Side-chain replacements in a minibinder against the phosphohistidine phosphatase SixA

The target is SixA from Oleiharenicola lentus, an enzyme of a family that removes phosphate from histidine residues in proteins.

Target sequence: MRRMTIYLIRHAHAVEGDDDARRPLSDKGRRQIRAMAKFLRRSGRLKTREFWHSPLERAKNTAALLAGDMELDAKLSEVAGVEPYANPATMAAKLKSIRRSVAVVGHEPHLSALATLLILGRAEHPVLVLKKGAVAALERKDGRWALRWQVSPKEIA

Starting binder, 67 residues: DEIAEILFRLISKGGKKPTEKRIKMAKNVYFAYNYLKKKEGDSVNPEKAVKEMMKQQEDYEEYEDYD

Predicted complex (target, then binder):
Amino acid sequence: MRRMTIYLIRHAHAVEGDDDARRPLSDKGRRQIRAMAKFLRRSGRLKTREFWHSPLERAKNTAALLAGDMELDAKLSEVAGVEPYANPATMAAKLKSIRRSVAVVGHEPHLSALATLLILGRAEHPVLVLKKGAVAALERKDGRWALRWQVSPKEIA
Amino acid sequence: DEIAEILFRLISKGGKKPTEKRIKMAKNVYFAYNYLKKKEGDSVNPEKAVKEMMKQQEDYEEYEDYD
Repeated sequence: MRRMTIYLIRHAHAVEGDDDARRPLSDKGRRQIRAMAKFLRRSGRLKTREFWHSPLERAKNTAALLAGDMELDAKLSEVAGVEPYANPATMAAKLKSIRRSVAVVGHEPHLSALATLLILGRAEHPVLVLKKGAVAALERKDGRWALRWQVSPKEIA
Repeated sequence: DEIAEILFRLISKGGKKPTEKRIKMAKNVYFAYNYLKKKEGDSVNPEKAVKEMMKQQEDYEEYEDYD
């Protein structure tokens, strides 16, 4: 396989609360996901049914609602190494080793550090950042990574 | 709470009153550290761990305003 696309997804807007791990998506977050799902369905740009998400509820719920609103028969998996301050090298190693497209639902600052590490070989000084609900597509070809596109809910509203 | 004191010191450096943005950053790191503590136990060096998390958050925040 010479070319493969990975999708990085930042969880949608969540309600503030004292139990951070269980913070639910807000009404704004649900609207962000609905808009993004409509765009991705109509454009056909997200070409995977496999979603990896962080153990935090806002990421899990973003993955579930996005896949549901896109009407995907999706496989959702909780994965380690994508929490907000996780070492980006951990998930980067997993992404370099697979031969299939996946979507990773996670958090900032981890997602921008992960993307920067894949593209430039260093995690510091982000080459891109993701807004809540945004999707970035990174393509791997011949061991090199490039950003193909990024879309945020604000841009398609 | 040792972690809360470390974070308050970091966001108050230079004698300045911390901004809402820096308070939010510290709150995010506080939650993340305590999540890991619950899952894996205390870090060998908690101050170093939270300083590294704050640095990662600060690097991201430097670029967020462009989008």

The site on the target is made largely of loops, which carry Glu16, Asp20, Ala21, Leu56, Tyr85, Glu108, Pro126, Val129 and Lys132, among others. A strand contributes Arg10, and helices contribute Pro109, His110, Ser112 and Ala113. The binder meets this surface with its second and third helices and its C-terminal tail.

All structures here are computed, and so is every judgment that a change strengthens, weakens or preserves binding; nothing is measured. Each variant is built from and compared with the baseline, the best design so far, which is initially the starting binder.

Computationally, the binder carrying K24D/N28V/V29Y/M53L binds less well than the baseline. In the baseline, binder Lys24 forms a salt bridge with target Glu16, while binder Val29 and Met53 lie against target Tyr85 and Asn28 grazes it. The variant has no reliable pose. Aspartate could repel the glutamate, and tyrosine could crowd a space that suits valine, but the effects cannot be separated.

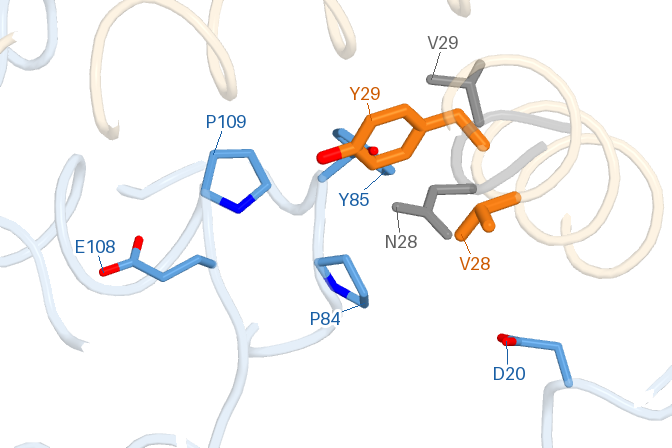
N28V and V29Y overlaid on the baseline pose near target Pro84, Tyr85 and Pro109, with old side chains gray, new ones orange and target residues blue. Here and below, any dashes link polar atoms that lie close in one sampled model; only those that persist from model to model count as bonds in the text.

For M53F, the predicted binding holds about steady, and the baseline stays. Phenylalanine rests against target Tyr85 just as methionine does. This contact apparently accepts either a flexible nonpolar chain or an aromatic ring.

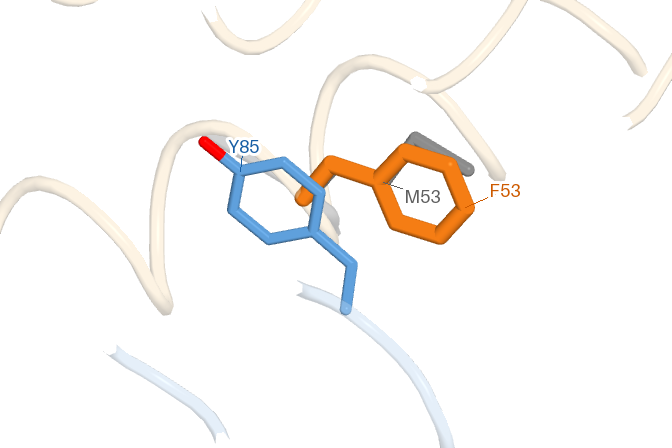
M53F beside target Tyr85.

The N28V/M53Y/Q56Y change is predicted to hurt binding. All three original binder residues border target Tyr85, Asn28 only lightly, and Gln56 also reaches target Pro109. No dependable pose emerges for the variant. Two added tyrosines may be too bulky for this area, although the valine could also be responsible.

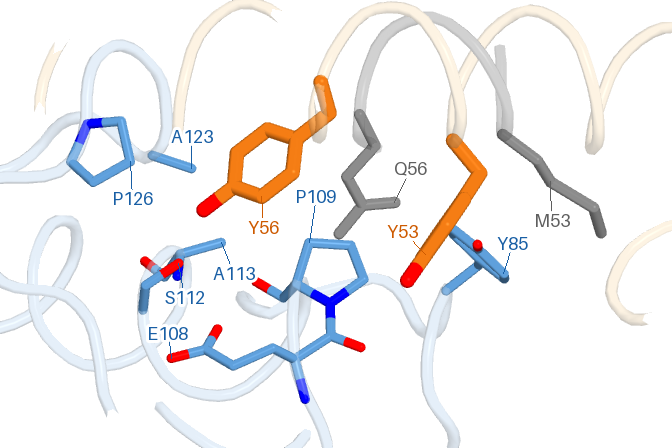
M53Y and Q56Y overlaid on the baseline pose near target Tyr85, Glu108 and Pro109.

M25R/Y35R/D67P, within the binding region, disfavors binding in the model. In the baseline, binder Met25 brushes target Tyr85, binder Tyr35 covers target Ala21 and Leu56, and the backbone of binder Asp67 hydrogen-bonds to target Lys131. The variant cannot be placed with confidence. Arginine is a poor chemical match for a nonpolar patch and proline restricts the backbone, so more than one cause is plausible.

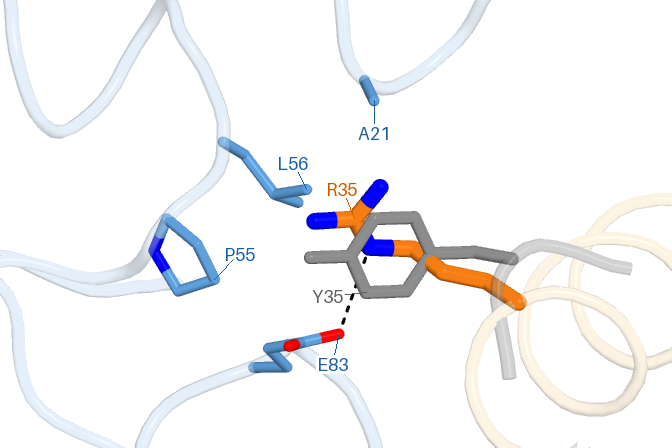
Y35R with target Ala21, Pro55, Leu56 and Glu83.

Judged against the baseline, Y35S confers diminished predicted binding. The pose becomes uncertain, and this time a single replacement is responsible. Serine retains a hydroxyl group but has no ring, so it probably leaves target Ala21 and Leu56 uncovered.

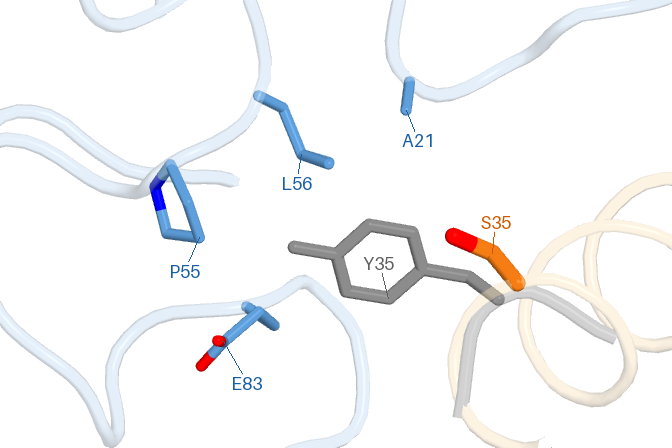
Y35S with target Ala21, Pro55, Leu56 and Glu83.

Against the target, the Y35L variant is computed to perform worse than the baseline. Leucine might seem suited to target Ala21 and Leu56, yet it too yields no reliable pose. Taken with the serine result, this suggests that greasiness alone is insufficient and that the position needs the reach or flat shape of tyrosine.

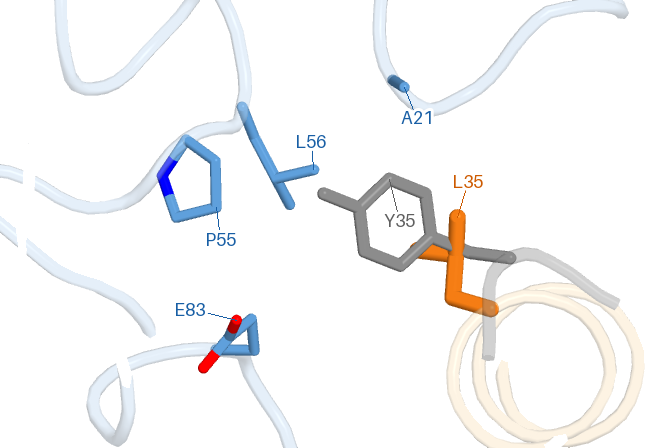
Y35L with target Ala21, Pro55, Leu56 and Glu83.

The binder carrying K24A/D59F/E64M is predicted to bind far less well than the baseline. It loses the side chains behind the salt bridge from binder Lys24 to target Glu16 and the hydrogen bond from binder Asp59 to the backbone of target His125. Binder Glu64 only skims target Val129 and Lys131. With no trustworthy pose for the variant, the cost cannot be traced to any one replacement.

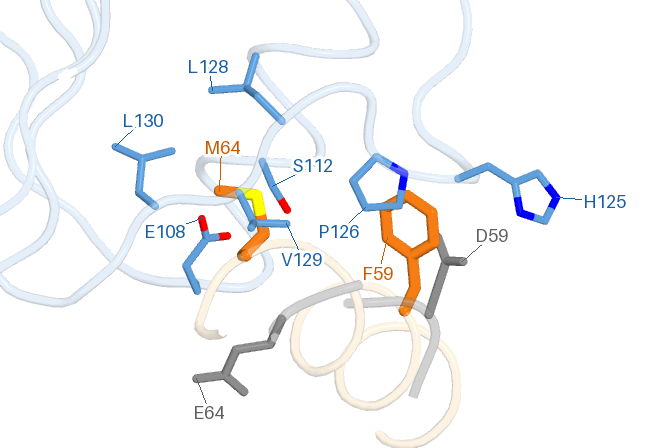
D59F and E64M overlaid on the baseline pose near target His125, Pro126 and Val129.

The computed verdict on K24E/Q57Y/E64Q is much worse binding, again without a settled pose. Glutamate at binder position 24 would face the like charge of target Glu16. Binder Gln57 both lies against target Tyr85 and hydrogen-bonds to it, an arrangement that a rigid tyrosine may not reproduce. Either could matter, as could the change at the lightly engaged Glu64.

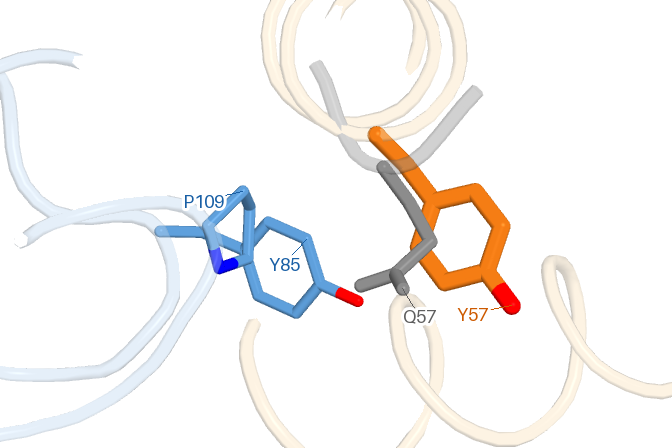
Q57Y beside target Tyr85 and Pro109.

The D67K change is predicted to hurt binding severely. The baseline contact from binder Asp67 to target Lys131 is a backbone hydrogen bond, which lysine could in principle keep, yet no credible pose remains. A likely explanation is that the charge reversal puts a positive side chain next to a positive one on the target.

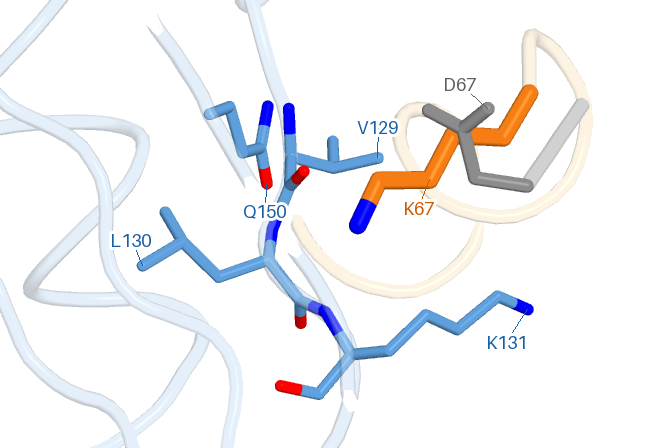
D67K overlaid on the baseline pose near target Val129, Leu130 and Lys131.

In the model, F31N/Q56M/D59T favors binding, and this variant becomes the baseline. Binder Phe31 lies against target Asp18 and Asp20, whereas Asn31 touches only Asp20, a more natural partner for an amide than for a phenyl ring. Binder Met56 keeps the glutamine's contacts with target Tyr85 and Pro109 and adds His110, setting a nonpolar chain among rings. Binder Thr59 gives up the hydrogen bond to target His125 and leans on target Pro126. The gain belongs to the set as a whole.

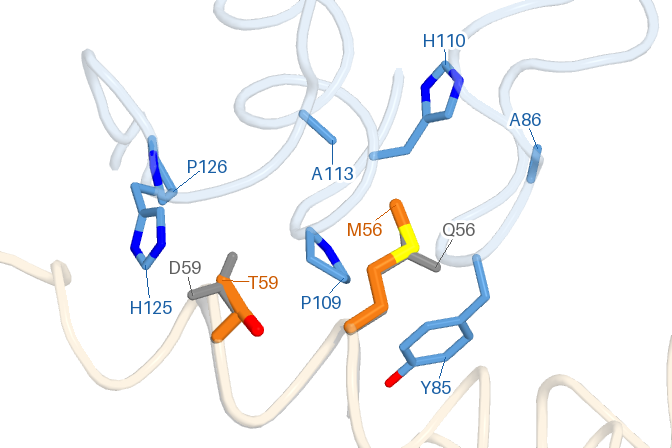
Q56M and D59T with target Tyr85, Pro109, His110, His125 and Pro126.

Relative to this baseline, N31H/Y60N/D67F confers weaker predicted binding. Binder His31 still touches target Asp20, but the pose shifts. Binder Tyr60 hydrogen-bonds to target Arg10 and contacts Glu108, Pro109 and Val129; the smaller Asn60 reaches only target Pro109 and Pro126. At binder position 67, a salt bridge with target Lys131 gives way to packing on target Pro84 and Tyr85 and a backbone hydrogen bond to Arg23. Binder Tyr63 also leaves target His125 and Pro126. The lost ring and lost charge are both plausible causes.

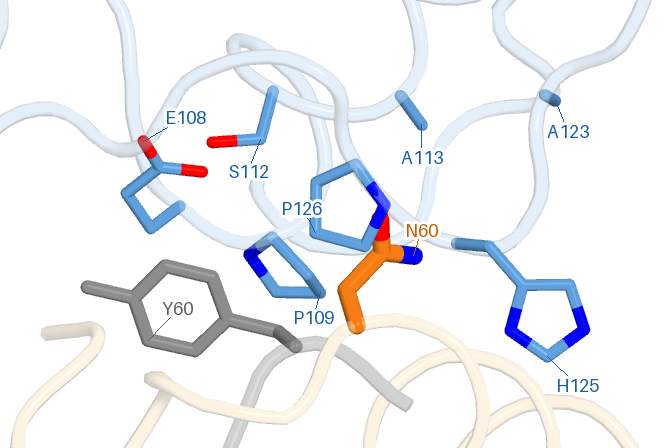
Y60N with target Glu108, Pro109, Ser112 and Pro126.

The E64I variant is computed to outperform the baseline and is carried forward. Binder Glu64 only grazes target Val129, and isoleucine makes no lasting contact, so direct packing does not explain the gain. The pose shifts instead: binder Asn31 now hydrogen-bonds to target Asp20, and binder Tyr35 extends to target Pro55 and Glu83, while binder Tyr60 leaves target Arg10, Glu108 and Val129. The replacement may act indirectly, by changing how the binder sits.

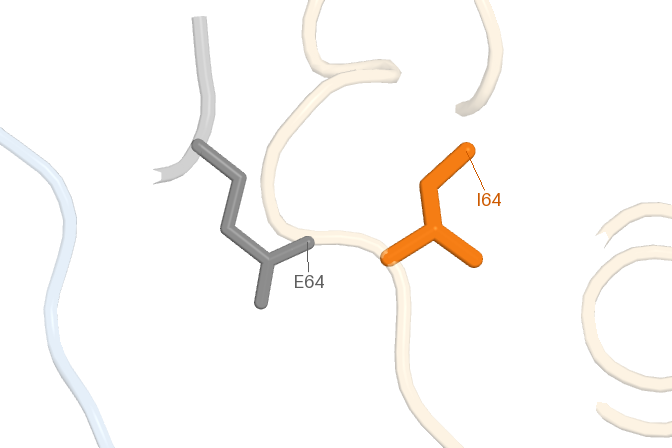
E64I, with the previous binder overlaid on the new pose and no target residue near enough to draw.

Computationally, the binder carrying A32Y binds far less well than the baseline. Binder Ala32 sits directly against target Tyr85, and with tyrosine in its place the pose is no longer reliable. The methyl group probably leaves just enough room for the target's ring. A small residue at an interface is not necessarily a cavity waiting to be filled.

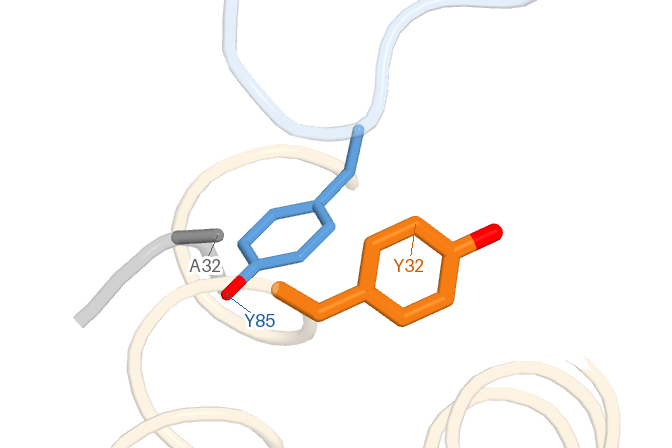
A32Y beside target Tyr85.

For M53K, the predicted verdict is weaker binding. Lysine still lies against target Tyr85, so the contact itself does not account for the decline. Since phenylalanine is tolerated here, a reasonable inference is that a charged group is costly in this nonpolar setting.

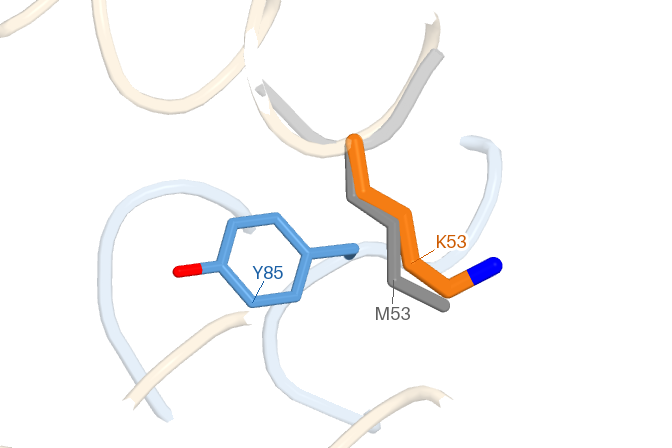
M53K beside target Tyr85.

The N31R change is expected to hurt binding. Arginine exchanges the asparagine's hydrogen bond to target Asp20 for salt bridges with target Glu16 and Asp20, but also comes close to the positive target Arg23. Binder Tyr35 loses target Pro55 and Glu83, and binder Tyr66 loses target Glu16. Repulsion and disturbed packing apparently outweigh the new ion pairs.

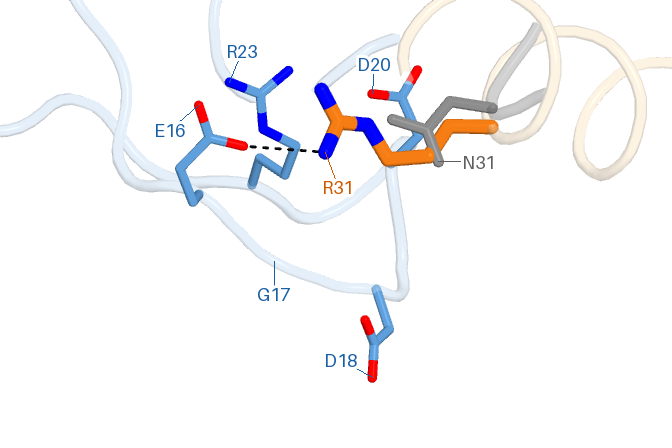
N31R with target Glu16, Asp18, Asp20 and Arg23.

Within the binding region, Y60F favors binding in the model and joins the baseline. Binder Tyr60 contacts target Pro109, Ser112, Ala113 and Pro126 and hydrogen-bonds to the backbone of Ala123. Phenylalanine gives up that bond and the Pro109 contact, but keeps the others and also packs against target Thr116, Ala123, Glu124 and His125. Without its hydroxyl, the ring seems to settle better into this recess. Among other adjustments, binder Glu61 takes over from binder Asp67 in pairing with target Arg10.

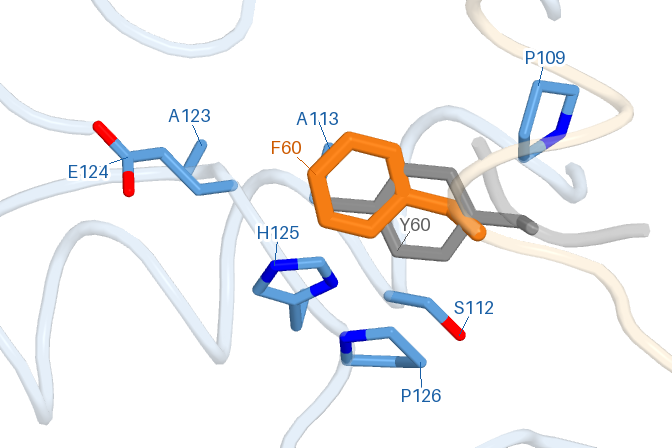
Y60F with target Pro109, Ser112, Ala113, Ala123 and Pro126.

Judged against the baseline, I11L/G41P/Q57Y/Y66F confers greatly diminished predicted binding. Binder positions 11 and 41 make no stable target contact before or after. Binder Tyr57 keeps the glutamine's contact with target Pro109 but loses its packing and hydrogen bond with target Tyr85. Binder residue 66 moves from target Glu16, Arg23 and Lys132 to Pro109. In the shifted pose, target Tyr85 trades binder Val29 and Met56 for Tyr35 and Leu36. Tyr57 has now appeared in two heavily penalized variants, which makes it suspect, though it is never tested alone.

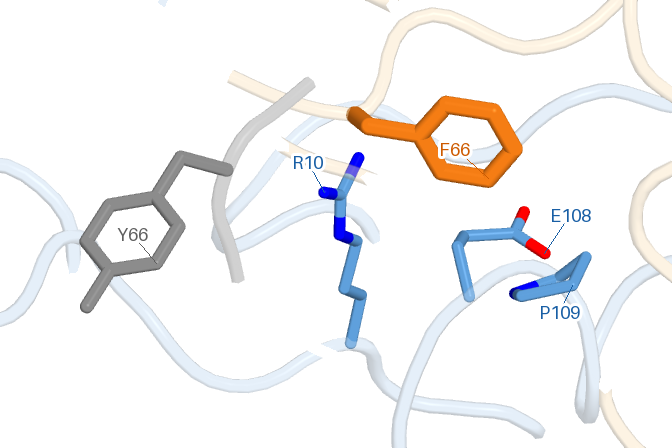
Y66F near target Arg10, Glu108 and Pro109, with the previous binder overlaid on the new pose.

The N34K variant is computed to perform worse than the baseline. Neither side chain has a lasting contact with the target, so there is no direct explanation. Small changes occur elsewhere, including loss of the hydrogen bond between binder Asn31 and target Asp20, but their role is uncertain.

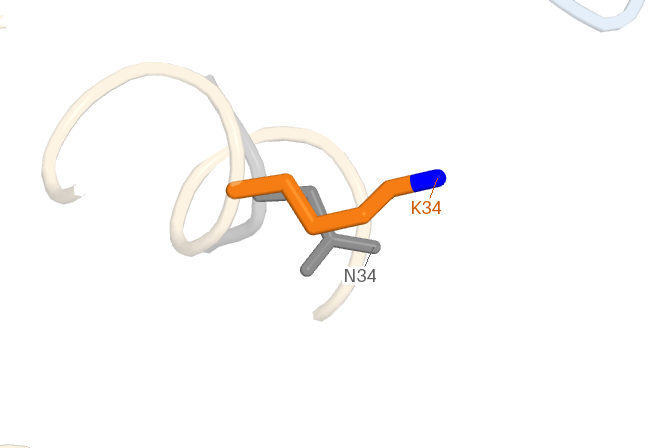
N34K, with no target residue near enough to draw.

The binder carrying S12T/M53F/Q57A/T59S is predicted to bind better than the baseline and replaces it. Binder position 12 stays clear of the target, and Ser59 drops the threonine's faint contacts with target Glu124 and Pro126. Binder Phe53 and Ala57 both lie against target Tyr85. The alanine forfeits the glutamine's hydrogen bond to that residue and its contact with target Pro109, but binder Asn28 now packs against Tyr85 and hydrogen-bonds to it. Alanine may make room for the neighboring phenylalanine, which on its own was neutral in the starting binder, though no variant isolates this idea.

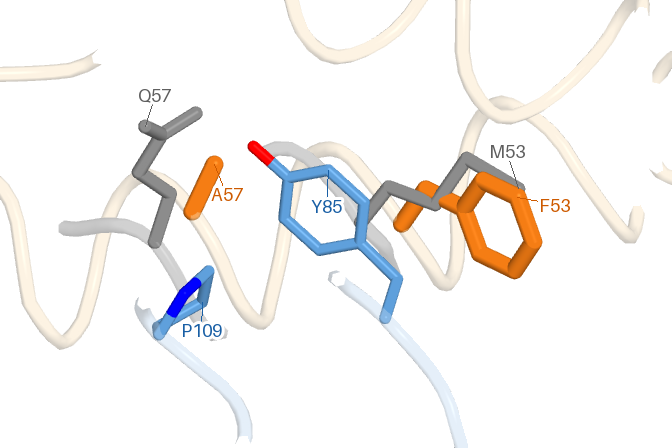
M53F and Q57A with target Tyr85 and Pro109.

This variant is the best design overall. It differs from the start by S12T/F31N/M53F/Q56M/Q57A/D59S/Y60F/E64I, has a confidently modelled interface and is predicted to bind far better.

Final binder: DEIAEILFRLITKGGKKPTEKRIKMAKNVYNAYNYLKKKEGDSVNPEKAVKEFMKMAESFEEYIDYD

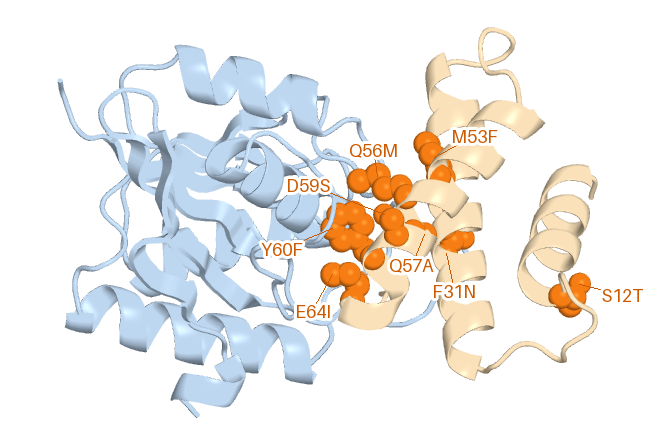
The final complex, with the target pale blue, the binder pale orange and the side chains that differ from the start as orange spheres.

The predictions favor a binder that encloses target Tyr85 snugly. Binder Val29, Ala32, Phe53, Met56 and Ala57 supply a mixture of small and large nonpolar side chains, and Asn28 adds a hydrogen bond. Position 32 does best kept small and position 53 uncharged, while tyrosines added around this ring appear only in variants predicted to bind less well.

Two binder rings flank this center. Tyr35 covers target Ala21, Pro55, Leu56 and Glu83, and neither serine nor leucine substitutes for it. At position 60, phenylalanine is favored over tyrosine against target Pro109, Ser112, Ala113 and Pro126. Beside it, binder Tyr63 and Ile64 meet target Val129 in the final model.

At the polar edges, the predictions favor asparagine over arginine at binder position 31, opposite target Asp20, and retain binder Lys27 paired with target Glu16. Binder Lys24 is less certain, since it is only replaced in combinations and ends up near the like charge of target Lys132. The tail does best ending in Asp67, which in the final model forms salt bridges with target Arg23, Arg58 and Lys132. The changes to avoid are lysine at binder positions 34, 53 and 67, arginine at 31, a bulky ring at 32 and loss of the ring at 35.